Biochemist: The target is a CobQ/CobB/MinD/ParA nucleotide binding domain-containing protein from Streptomycetaceae.

Target sequence: MFIVNISPRTAGKTTNSGWLSKALYERGHRVKGFDADHSQQWIQWHEDAKAVEEKAEGEGKGVGFPFEIVSAATPRFHHQHSVPDNVIGVVDCGHSENHPEITDSLLRVADLALVHMSPTSSDFQRLTEPMEGTPLKDMITRSAPLRETTVAPPAWVLLNRVVHNAGSTRAYRNKLKDLGWNVLTTTIPRNEEFANSTLGPVYDADDTNFGALVTELERKGLIK

Starting minibinder: MKLNKKDKEQLIIYATALIKFLSFVEKQLESGKYSKDDEDFNEYVVDYLEDLANEVKKLLESKL

In silico complex, binder last:
């Protein structure tokens, strides 16, 4: 199945893609990563993590992410990429504002769309009433006739870069629900551990909010 | 109530989810990242558990 991480323009999707993938792996899922951003930040992160591990443990001892990560920033993703039924493909999509054609391709094959948004007025406006381009909800809807199912993919908002303020988080969750979005209860906090992680290896991801995320996805039937 | 095999399997998934979330909470408290009196963390824990409990309730009510 494909889990696609998308947003109009939200920081931290690559970080979340790596941590989510590692939490899935640690829980015993078979995982493959897809770097669908032209910046290739996830692939660079993987190589940097390997280098850190080799410096600490010796040459040839670097692992980085313990699964394959491939370059996949293409508007032809739906033709060029697939995963076996027993593999979870985690896709890190570039900003839909910059490359809507890649987002459209991913939405044609997504089994779950995770929509990343910080609980701020700026990110809320970019998601719901963007100044230019197509709102992401409309992109999700327009994918339906291009899918074998003829049904839009399940789409759930993941609140990201949350500063500890439950009142603000609840307010944005309620605003999104009023607009017809599904919103996960799990949030990803803004903290140093996640912010600084993209230069090194990821350990014990199942023990973090990303483990709680995997649990929520499992109990909601959004993943196997 | 009348629970089929699929319903029983889903209830096991909910029980497993509860155990895993409580383990997450314990590890967060043990790390010293949050205290037992942290209002925002406590509200998050309550919200997550209420969402899970409502899913269980919805399943069981659908089988009455």

Structural biologist: Every structure and outcome here is computed rather than measured, so the effects are plausible but unverified.

Biochemist: True or false: F24→Y is predicted to strengthen binding.

Structural biologist: False; predicted binding gets far weaker. F24, in the binder's first helix, rests against the target's T208 and N209. The tyrosine candidate cannot be placed reliably, so I can only infer that its added hydroxyl is unwelcome there. The starting design remains the parent sequence.

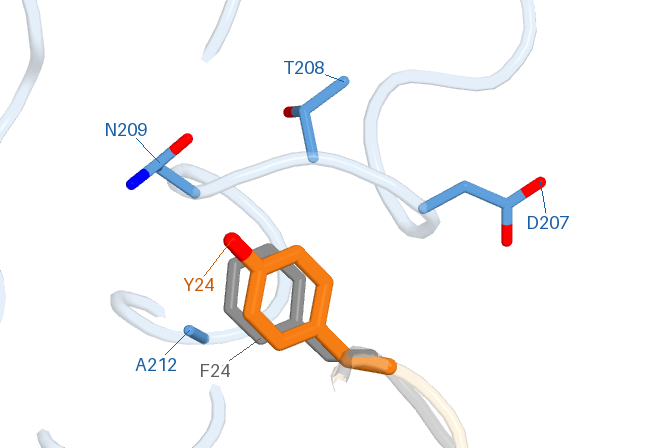
F24→Y laid onto the parent's pose near target D207, T208, N209 and A212, with the old side chain gray, the new one orange and target residues blue. Each close-up shows one of several predicted models, with close polar atoms joined by dashes; the discussion ignores those that don't recur across predictions.

Biochemist: Would Y44→R/E55→Q lose grip on the target?

Structural biologist: Yes, its modelled grip loosens. In the binder's second helix, Y44 touches target T186, and E55 forms salt bridges with target R219 and K220. The swaps remove an aromatic ring and a negative charge, but the resulting pose is uncertain and neither can be blamed alone.

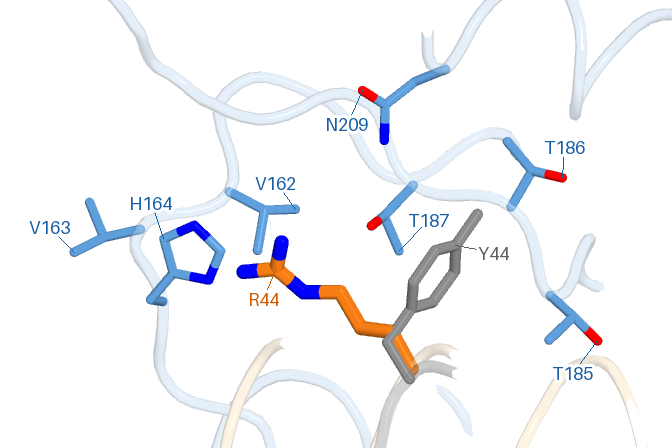
Y44→R laid onto the parent's pose near target H164, T185, T186 and T187.

Biochemist: How does E55→D fare against the parent sequence?

Structural biologist: About equally, by prediction. The shorter acid still pairs with target R219 but loses K220. Binder Q10, I13 and Y48 lose contact with R219, while F24 and Y44 gain contacts elsewhere. Keeping the charge may be enough, and the parent sequence stays.

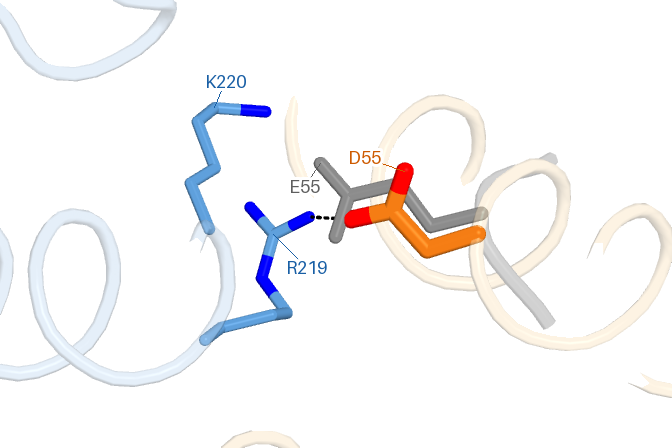
E55→D beside target R219 and K220.

Biochemist: Would K20→R bind better or worse than the parent sequence?

Structural biologist: Far better, in the prediction. Binder K20, in the first helix, lies against the target's R27, uncomfortably close to another positive charge. Arginine keeps that neighbour but adds a salt bridge to target D206. Its longer reach and spread-out charge may explain the gain, though the bridge is absent from later models. This becomes the parent sequence.

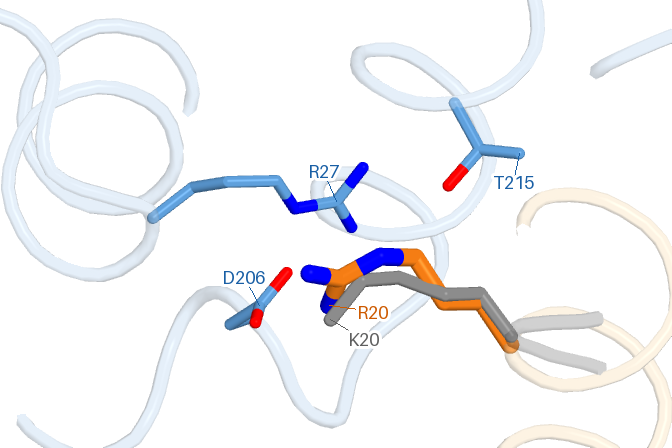
K20→R with target R27, D206 and T215.

Biochemist: True or false: F24→L/L52→F should strengthen binding.

Structural biologist: False; computed binding weakens. Binder L24 keeps target T208, trading N209 for D207 and A212. F52, in the second helix, leans on target R219 as leucine did. Binder F21 and Y48 gain contact with A212, and Q28 bonds to N209, but I13 and Y48 slip off R219. The contacts don't reveal which swap is costly, and neither is kept.

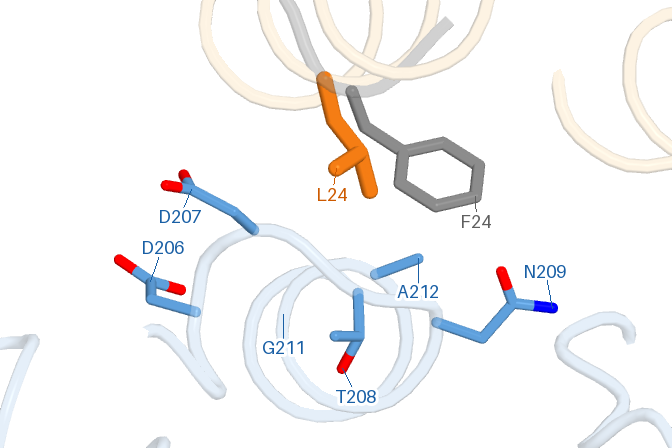
F24→L among target D207, T208, N209 and A212.

Biochemist: If Y48→W were made, would the binder lose grip?

Structural biologist: No, its predicted grip tightens greatly. Y48, midway along the second helix, touches target T185, E216 and R219 and hydrogen-bonds to the backbone of A212 and E216. Tryptophan gives up those bonds, keeps the three neighbours, adds T186 and T215, and hydrogen-bonds to T186. The larger ring probably fills the space between this target loop and helix better. Binder F21 also settles against A212, and D51 against T185. The parent sequence now carries R20 and W48.

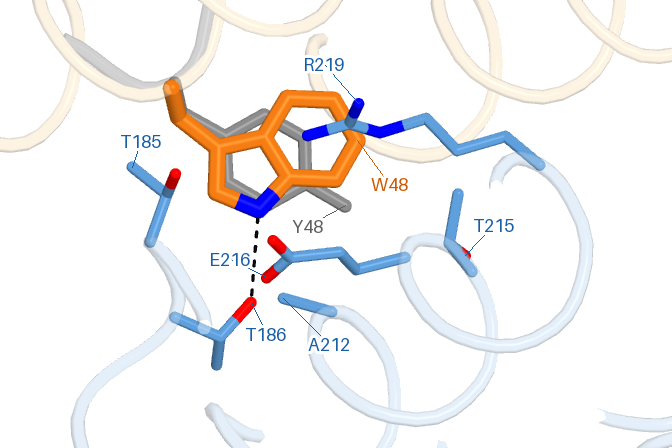
Y48→W among target T185, T186, T215, E216 and R219.

Biochemist: How does R20→Y/D38→G compare with the parent sequence?

Structural biologist: It is predicted to fare far worse. In the parent, binder R20 lies against target R27, and D38, in the loop between the binder's helices, hydrogen-bonds to target H164. Tyrosine removes a charge and glycine removes that bonding side chain. No dependable pose emerges, and either swap could be responsible.

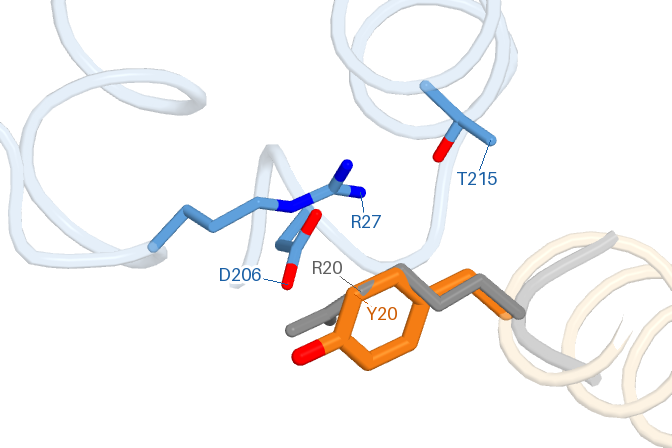
R20→Y laid onto the parent's pose near target R27, D206 and T215.

Biochemist: Would E43→D bind better or worse?

Structural biologist: Neither; predicted binding is about the same. This second-helix acid touches target R170 and forms a salt bridge with it. Aspartate preserves both and also meets target A166. Either length seems to serve, and the parent sequence is unchanged.

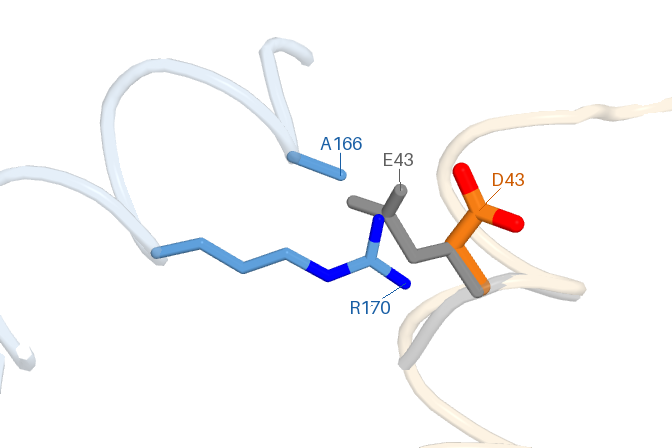
E43→D beside target A166 and R170.

Biochemist: True or false: E55→Q on its own strengthens modelled binding.

Structural biologist: False; modelled binding is far weaker. Glutamine hydrogen-bonds to target R219, including its backbone, but the salt bridges to R219 and K220 vanish. Binder Q10 and I13 also lose R219, although D51 moves against it. Since aspartate was tolerated and glutamine is nearly glutamate's shape, the missing charge is the likely cause.

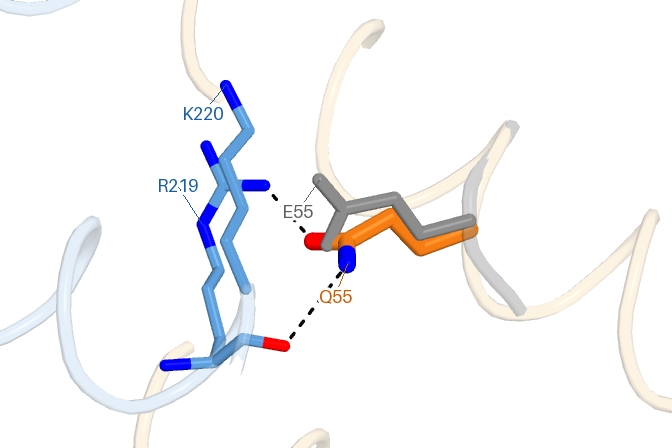
E55→Q beside target R219 and K220.

Biochemist: Would D40→N/D51→F loosen the binder's hold?

Structural biologist: Yes, the predicted hold is much looser. Binder D40, early in the second helix, hydrogen-bonds to the backbone of target N165. D51, farther along, hydrogen-bonds to target T185 and pairs with R219 and K220, despite the acidic E216 nearby. Two negative charges go at once and the model finds no trustworthy pose, so their effects can't be separated.

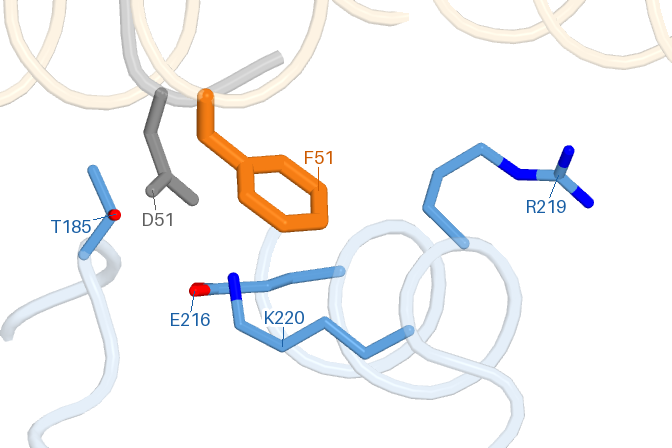
D51→F with target T185, E216, R219 and K220.

Biochemist: Briefly, how does D51→W fare?

Structural biologist: Far worse, according to the prediction, again without a reliable placement. This single swap replaces the small acid that links target T185, R219 and K220 with a bulky, neutral ring. Lost salt bridges, crowding or both could explain it, and the same could apply to phenylalanine here. The parent sequence keeps D51.

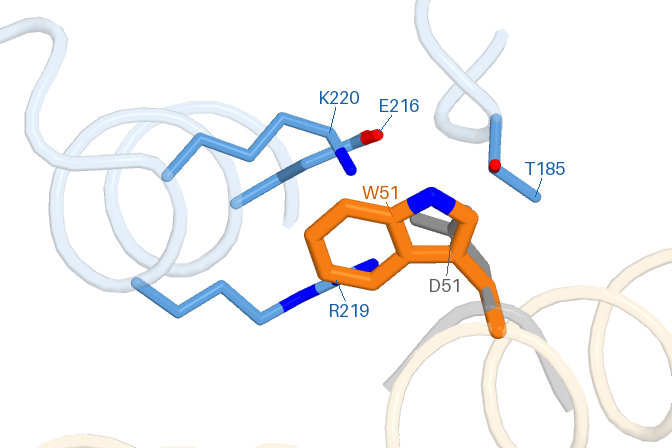
D51→W laid onto the parent's pose near target T185, E216, R219 and K220.

Biochemist: Is D38→T expected to bind better or worse?

Structural biologist: Worse than the parent sequence, as computed. The loop aspartate hydrogen-bonds to target H164, whereas threonine makes no consistent contact. Binder D37 comes to touch H164 instead, apparently without making up the loss. That suggests D38's bond is useful, so it stays.

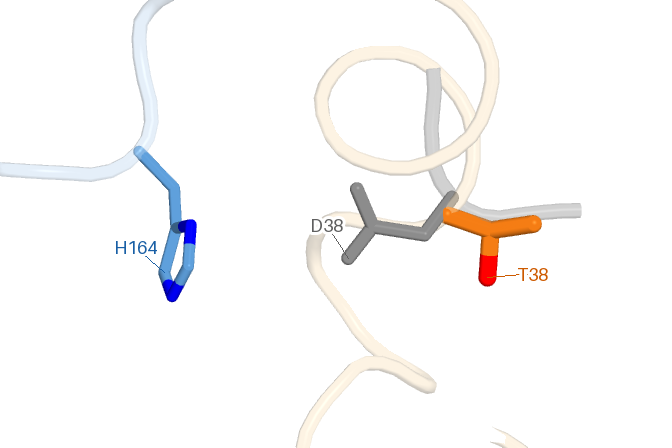
D38→T near target H164.

Biochemist: True or false: E43→D/Y44→F strengthens binding in the model.

Structural biologist: True, predicted binding improves. Binder D43 keeps the salt bridge to target R170 and adds A166, while F44 touches target T186 just as tyrosine did. E43→D alone made little difference on this same parent, which points to Y44→F or the pairing. Shedding the hydroxyl may make the ring easier to bury, though its contacts don't explain the gain. Both swaps enter the parent sequence.

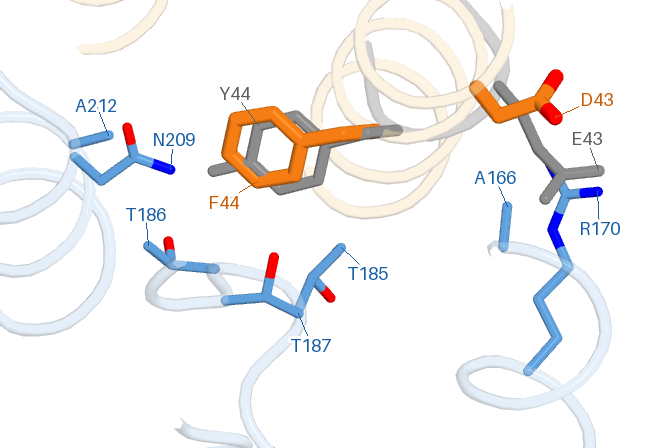
E43→D/Y44→F with target A166, R170, T185, T186 and T187.

Biochemist: Would Q10→N/E55→Y lose grip?

Structural biologist: Yes, its computed grip slackens. Binder Q10, in the first helix, hydrogen-bonds to the backbone of target R219, and the shorter asparagine finds no lasting partner. Y55 rests on target K220 but forms neither salt bridge, and binder D51 loses its bond to target T185. Either swap could contribute, and both are dropped.

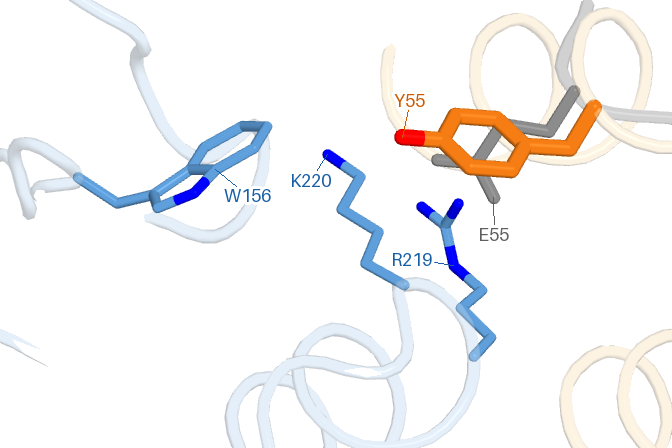
E55→Y with target W156, R219 and K220.

Biochemist: How does E55→I fare against the parent sequence?

Structural biologist: The prediction is far worse. Isoleucine touches target K220 but cannot pair with its charge or that of R219. Binder Q10 and Y14 lose R219, and D51 loses its bond to target T185. Every candidate with a neutral residue at 55 falls behind, consistent with a need for an acid.

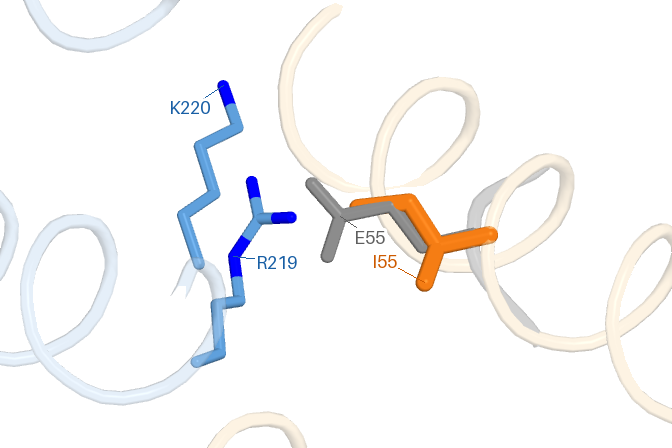
E55→I beside target R219 and K220.

Biochemist: Which design comes out best overall?

Structural biologist: The one carrying K20→R/E43→D/Y44→F/Y48→W. It is predicted to bind far better than the starting design, with a confidently modelled interface.

Final sequence: MKLNKKDKEQLIIYATALIRFLSFVEKQLESGKYSKDDEDFNDFVVDWLEDLANEVKKLLESKL

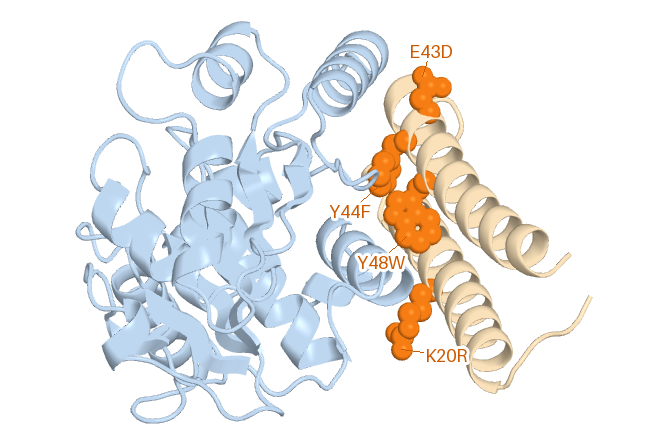
The final complex, with the target pale blue, the binder pale orange and the side chains that differ from the start as orange spheres.

Biochemist: What does this target want from a binder?

Structural biologist: The predictions favor acids facing its basic residues: binder D51 and E55 against target R219 and K220, and D43 and D47 against R170. Aspartate and glutamate both work at 43 and 55. Target R219 is a hub, also met by binder Q10, I13, Y14, A17, W48 and L52, though some of these contacts are never tested.

They also favor tryptophan at binder position 48, between target T186 and T215, and phenylalanine at 24, by T208 and N209, and probably at 44, by T186. Arginine does better than lysine at 20, near target R27 and D206, and aspartate does better than threonine at 38, near H164.

The changes to avoid, on these predictions, are neutralizing binder position 55, putting a bulky aromatic at 51 and adding a hydroxyl to the ring at 24.